The target is a peptidase inhibitor of family I36 from Actinoplanes.

Target sequence: MKKKILSYVGAAVIASTGVAVATASPAFAAGGCSAASNPTVQVCVNHGDDGNSTRGDFYINRTPDSSVYYYRSSFIVNNAERNLGGYVRITSTGRKCCTYIGLATLPISTKTVKTRVRIYTSTKALHMTVDSPAISVRN

Starting minibinder: MEERIARAKREAAKYLEGGKTPEEAIRLAERLGKPDRAEAIRNAVRGAAEDPEGAEYYYEQIRYFYRYLRRLQ

Folding the sequences together gives this model.
């Protein structure tokens, strides 16, 4: 399942309803990618390929410079940040893949996971934070 | 940066069971049709090299990525 297709389809469907019907399925979230219109970064979440994890990746969409210089990635588990990585230099555009969080490490009450990416300047000042859509990880 | 990457590879190898190097784990991932895991291992080695004080997180991630590959062998 392609991450970008899920993001676009999900956004379009949700926008067309605008009422509780679109949100009537808050217990099921298909994942996918954040808005493709973001000129800097698009952040994605999907099921892991092992059936027991959630996978995160993201795309750097602009040439790195002093304001788009490091990233840190993490997962948002229900609303709590987990697995925050260290500062990693951004040296090129393109896909940055992949991080995983094992479902067995999550609280039993966990319903959704998102990927979070924080972009920093060359002085490690926070420049932006972008979250993927949610993905449902338990029935 | 090359020296830090080489050190990170040596340290990561300690987290890979069976005496594997990160390069061997990456090739295994590619042979098994798991290119995302190959790329994940590459990027975790780089993360460890760029953040030596926080590198243990990246080595544990590499161990996690690799365990699934072993089960598929």
């Amino acid at each position: 399942m392609k991450k970008k297709i899920l993001s676009y389809v999900g956004a379009a469907v949700i926008a067309s309803t605008g009422v509780a019907v679109a949100t009537a399925s808050p217990a099921f979230a298909a994942g996918g990618c954040s808005a493709a219109s973001n000129p800097t970064v698009q952040v994605c979440v999907n099921h892991g390929d092992d059936g027991n994890s959630t996978r995160g990746d993201f795309y750097i969409n602009r040439t790195p410079d002093s304001s788009v210089y490091y990233y840190r990635s993490s997962f948002i588990v229900n609303n709590a940040e987990r697995n925050l990585g260290g500062y990693v230099r951004i040296t090129s555009t393109g896909r940055k893949c992949c991080t995983y969080i094992g479902l067995a490490t999550l609280p039993i009450s966990t319903k959704t996971v998102k990927t979070r990416v924080r972009i920093y300047t060359s002085t490690k000042a926070l420049h932006m934070t972008v979250d993927s859509p949610a993905i449902s990880v338990r029935n | 940066m090359e020296e830090r990457i080489a050190r990170a590879k040596r340290e990561a190898a300690k987290y890979l069971e069976g005496g594997k190097t990160p390069e061997e784990a990456i090739r295994l991932a590619e042979r098994l049709g798991k290119p995302d895991r190959a790329e994940a291992i590459r990027n975790a080695v780089r993360g460890a090299a760029e953040d030596p004080e926080g590198a243990e997180y990246y080595y544990e991630q590499i161990r996690y990525f690799y365990r699934y590959l072993r089960r598929l062998q």

All structures and outcomes here are computed predictions, not experimental measurements.

Problem: What is the verdict on the binder substitution G47L: a predicted help, a hindrance, or neither?

Solution: A large predicted hindrance. G47, in helix 3, only grazes target V88, and with leucine the binder has no reliable placement. The helix probably lies too close to the target for a bulky side chain. The starting design remains the running best.

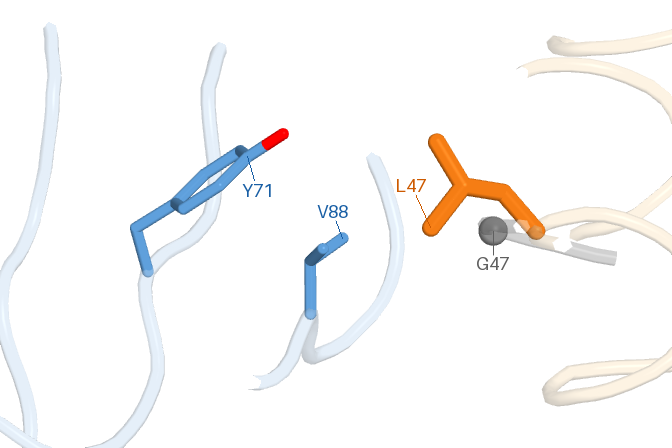
G47L near target Y71 and V88, with the old side chain gray, the new one orange and target residues blue. Dashes in these pictures mark polar contacts in a single prediction; the text follows the consensus of the predictions, so the two can differ.

Problem: Does A40F disrupt the modelled association with the target?

Solution: Yes, severely. Binder A40, in helix 3, rests against target C98, whereas the phenylalanine design finds no convincing fit. A space that suits a methyl group may not admit a ring.

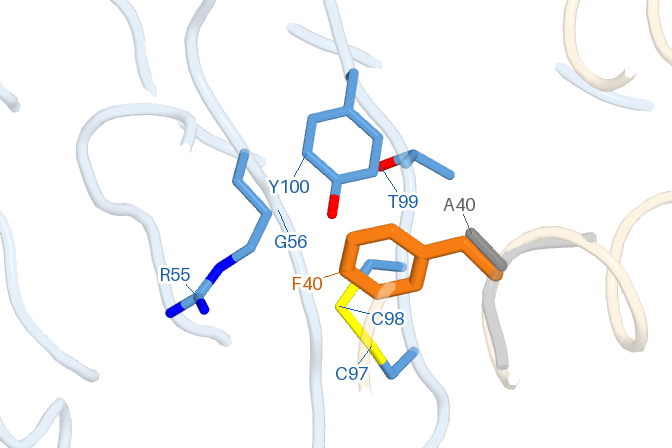
A40F laid onto the earlier pose, near target C97, C98 and Y100.

Problem: How does Y58R affect the computed favourability of binding?

Solution: It goes down. Arginine keeps this helix 4 position's hydrogen bond to the target's G86 backbone, and binder D51 gains one to the target's Y87 backbone. However, binder K34 loses its salt bridge to target D49, and binder Y57 its hydrogen bond to the target's N83 backbone, suggesting a less favourable seating overall.

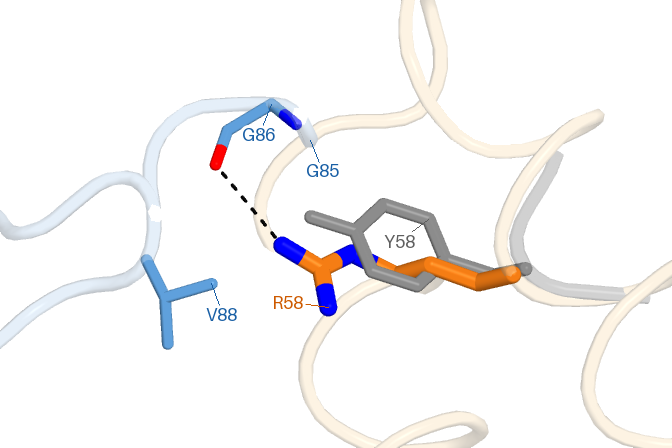
Y58R beside target G85, G86 and V88.

Problem: Does A40V do anything to predicted binding?

Solution: Yes, it weakens it greatly. Alanine's contact with target C98 gives way to an uncertain complex. Even valine may be too large here, and its branching also suits a helix less well.

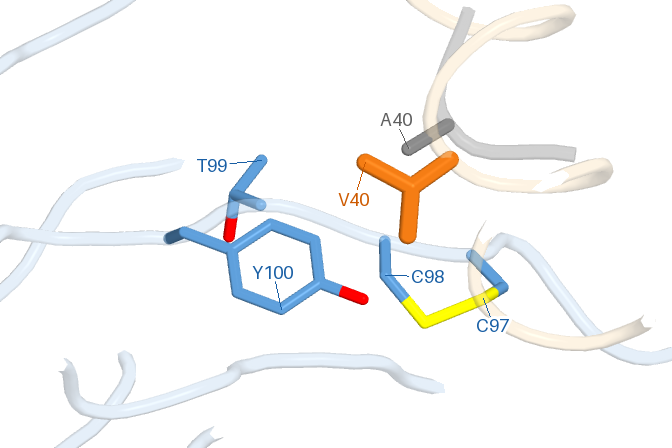
A40V laid onto the earlier pose, near target C97, C98 and T99.

Problem: Is N43Q expected to be deleterious to binding?

Solution: Yes, highly. Binder N43, in helix 3, hydrogen-bonds to the target's C97 backbone, while glutamine leaves the docking unresolved. The amide is the same, so its longer reach is the likely trouble.

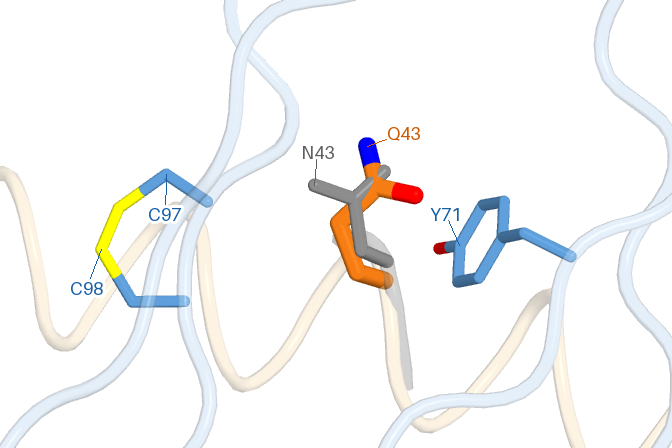
N43Q near target Y71, C97 and C98.

Problem: Is Y68E a predicted help, a hindrance, or neither?

Solution: A major hindrance in the model. Binder Y68, in helix 4, lies against target D49 and D50 and hydrogen-bonds to the backbone of the former. Glutamate yields no dependable complex, plausibly because it removes the ring and brings negative charge to an acidic loop.

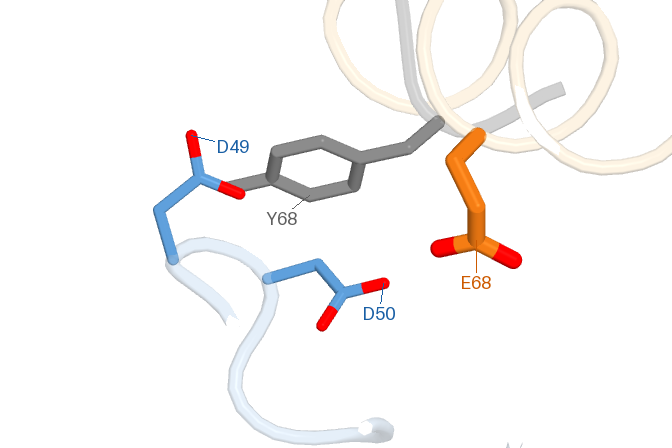
Y68E beside target D49 and D50.

Problem: Do E39K and Y64H together disrupt the predicted association?

Solution: Yes, badly. Binder E39, in helix 3, touches target C97, and binder Y64, in helix 4, covers target S53, Y100 and G102. The new design has no settled position. Either the charge reversal or the smaller ring could be responsible.

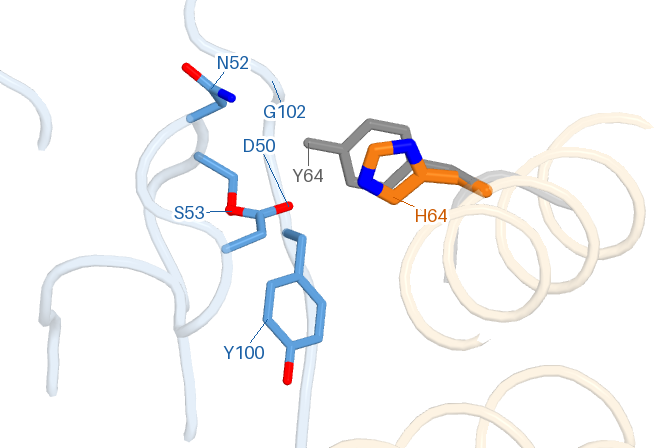
Y64H laid onto the earlier pose, near target S53, Y100 and G102.

Problem: How do E39R and Q61F affect the computed favourability of binding?

Solution: It falls sharply, and no credible arrangement emerges. Phenylalanine's side chain cannot replace the hydrogen bond from binder Q61, in helix 4, to the target's Y100 backbone. But the charge beside target C97 is also reversed, so neither substitution can be singled out.

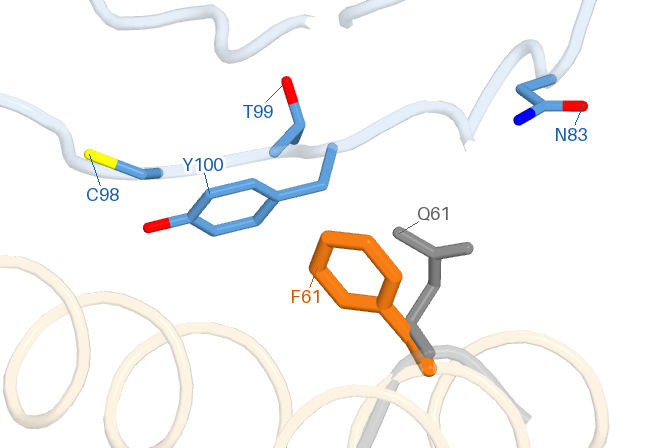
Q61F laid onto the earlier pose, near target T99 and Y100.

Problem: Does R37K change predicted binding at all?

Solution: Yes, it weakens it greatly. Binder R37, in helix 3, forms salt bridges with target D49 and D50 and leans on target Y100. Lysine keeps the charge, yet the docking becomes uncertain. Arginine's broad, flat guanidinium group is probably needed to engage these partners together.

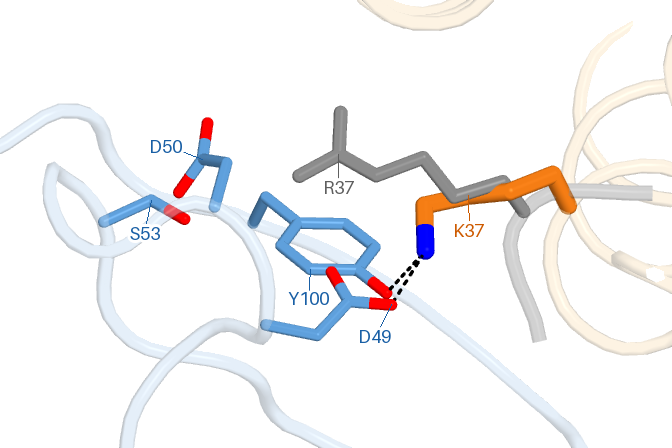
R37K near target D49, D50 and Y100.

Problem: Is R37L deleterious to modelled binding?

Solution: Yes, very. No trustworthy complex is found. Leucine might still touch target Y100, but it cannot pair with the target's aspartates, which again suggests a need for arginine's charge and shape.

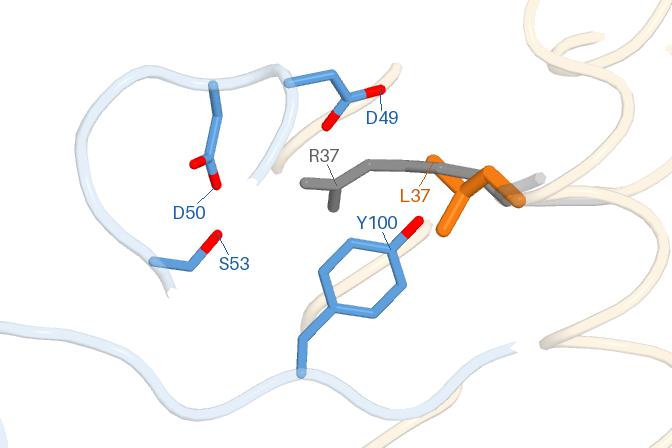
R37L laid onto the earlier pose, near target D49, D50 and Y100.

Problem: Are D36N and R37Q together a predicted help, a hindrance, or neither?

Solution: A large predicted hindrance. Binder D36, in helix 3, forms salt bridges with target R55 and R95 and sits against target C97 and C98. Neutral amides remove its charge pairing along with that of binder R37, and the placement becomes unreliable. The share due to D36N is unknown.

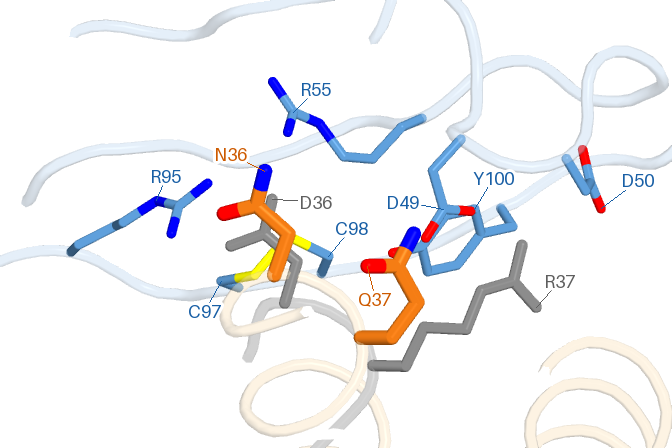
D36N and R37Q laid onto the earlier pose, near target D49, D50, R55 and R95.

Problem: Does Y68K disrupt the computed association?

Solution: Yes, severely. Lysine would seem to complement target D49 and D50, but it gives no convincing fit. Since both charges fare poorly, tyrosine's ring and hydrogen bond probably matter more here than electrostatics.

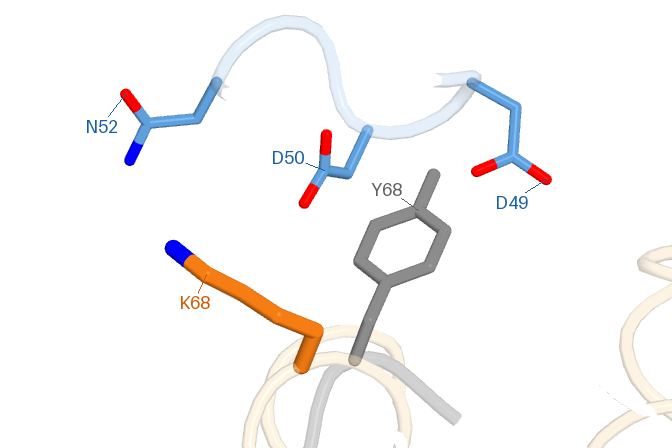
Y68K near target D49, D50 and N52.

Problem: How does K34M affect the predicted favourability of binding?

Solution: It goes down. Binder K34, in a loop, forms a salt bridge with target D49, which methionine merely brushes. Binder Y68 also loses its packing and hydrogen bond with that aspartate, so the cost may reflect a wider loosening around the acidic loop.

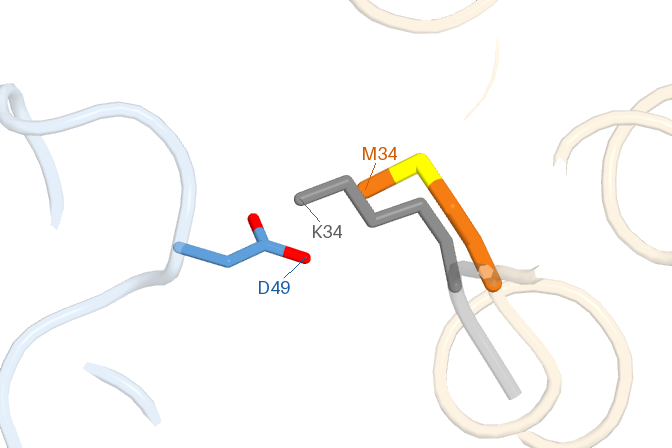
K34M beside target D49.

Problem: Does P22A change modelled binding at all?

Solution: Yes, it strengthens it. Neither proline nor alanine at this helix 2 position makes lasting contact with the target, and binder K34 even loses its salt bridge to target D49. The contacts do not explain the gain, though an effect on the binder's own fold is possible. P22A is carried forward in the new running best.

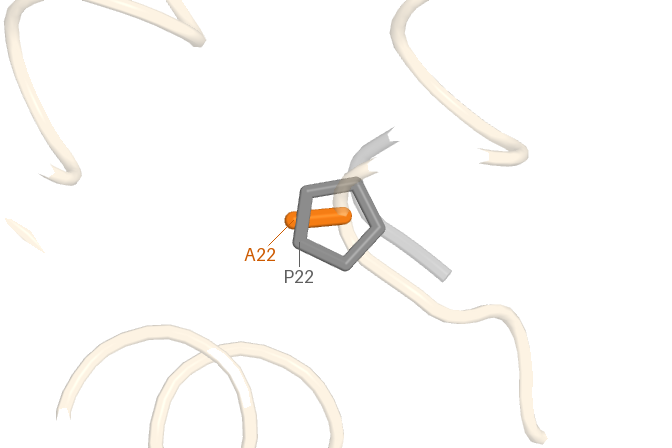
P22A, with no target residue close enough to be drawn.

Problem: Are D36E and A40M together deleterious to predicted binding?

Solution: Yes, strongly, leaving the docking unresolved. Glutamate keeps the charge facing target R55 and R95 but lengthens its reach, while methionine adds bulk against target C98. Crowding would fit the other position 40 results, although either substitution could contribute.

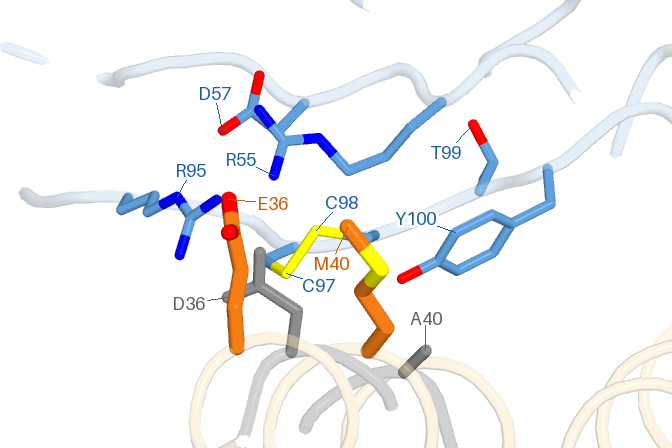
D36E and A40M laid onto the earlier pose, near target R55, R95 and C98.

Problem: What is the computed verdict on A40Y with E50D: help, hindrance, or neither?

Solution: A large predicted hindrance, with no dependable complex. Binder E50, in helix 3, lies against target V88 and R89 and hydrogen-bonds to the latter's backbone, which aspartate may not reach. Tyrosine probably crowds target C98, as suspected for phenylalanine, but the two effects are not separated.

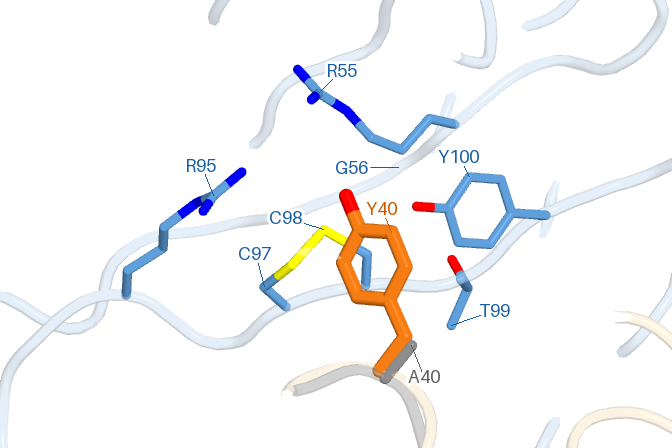
A40Y laid onto the earlier pose, near target C97, C98 and Y100.

Problem: Do E50G and F65S together disrupt the modelled association?

Solution: No, they greatly promote it. Glycine gives up the contacts with target V88 and R89, and serine, in helix 4, only skims target Y100, where phenylalanine packed. Meanwhile binder Q61 gains packing on target T99 and recovers its hydrogen bond to the target's Y100 backbone. Binder K34 regains its salt bridge to target D49, though binder Y57 loses its bond to the target's N83 backbone.

Smaller side chains may let the helices settle better, but neither substitution can take the credit alone. Both join the running best.

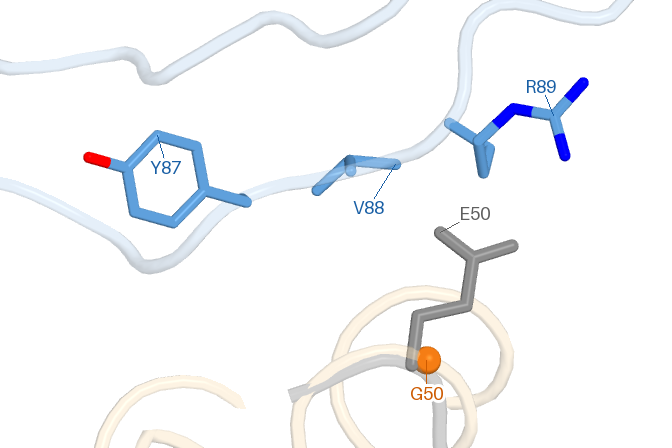
E50G near target Y87, V88 and R89.

Problem: How does Y57F affect the computed favourability of binding?

Solution: It goes up. In the running best, this helix 4 tyrosine rests on target N83 and G85 without a hydrogen bond. Phenylalanine keeps both contacts and adds target T99, although binder Y58 loses its packing and hydrogen bond with target G86. Dropping an unpaired hydroxyl may let the ring sit more snugly. Y57F is kept.

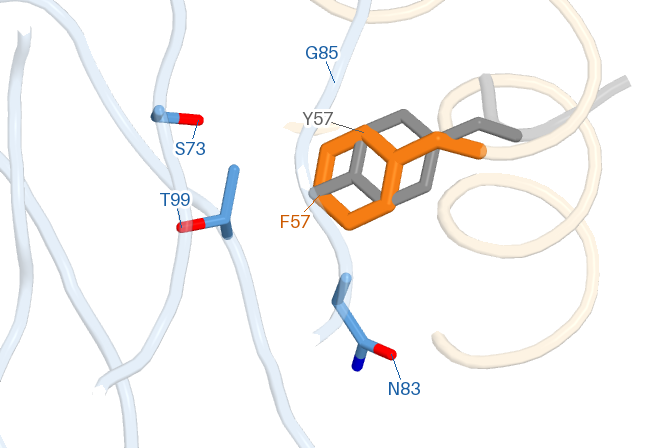
Y57F among target S73, N83, G85 and T99.

The best design overall carries P22A, E50G, Y57F and F65S. It has a confidently modelled interface and is predicted to bind far better than the starting design.

Final sequence: MEERIARAKREAAKYLEGGKTAEEAIRLAERLGKPDRAEAIRNAVRGAAGDPEGAEFYYEQIRYSYRYLRRLQ

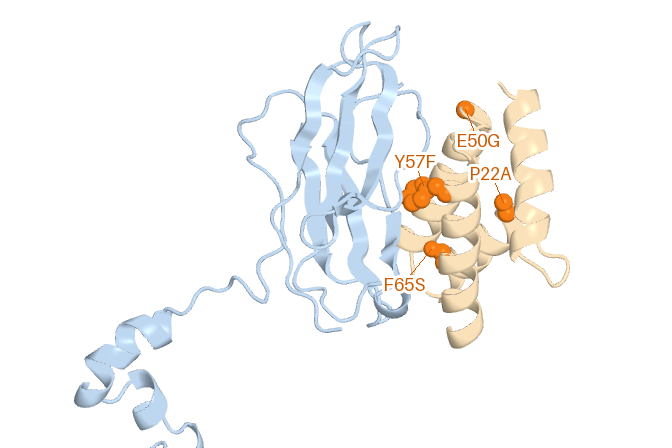
The final complex, with the target pale blue, the binder pale orange and the side chains that differ from the start as orange spheres.

The predictions favor a binder whose helix 3 matches the target's charges: arginine at 37 for target D49 and D50, and probably aspartate at 36 for target R55 and R95. In the preceding loop, lysine at 34 is preferred to methionine, although its salt bridge is not indispensable. Helix 3 also seems to need compact residues, namely alanine at 40 against target C98, glycine at 47, and asparagine at 43, which hydrogen-bonds to target Y71 in the final design.

On helix 4, the predictions favor phenylalanine at 57 against target N83, G85 and T99, tyrosine over arginine at 58, and tyrosine at 68 against the target's acidic loop. Binder Q61 and Y64 hold the region around target Y100, and binder E39 touches target C97, but these were changed only in pairs, so their individual needs are less certain. Small residues at 50 and 65 are favored together, as is alanine at 22, away from the interface.

The changes to avoid are added bulk at 40 or 47, a longer amide at 43, a charged residue at 68, and replacement of the arginine at 37, even by lysine.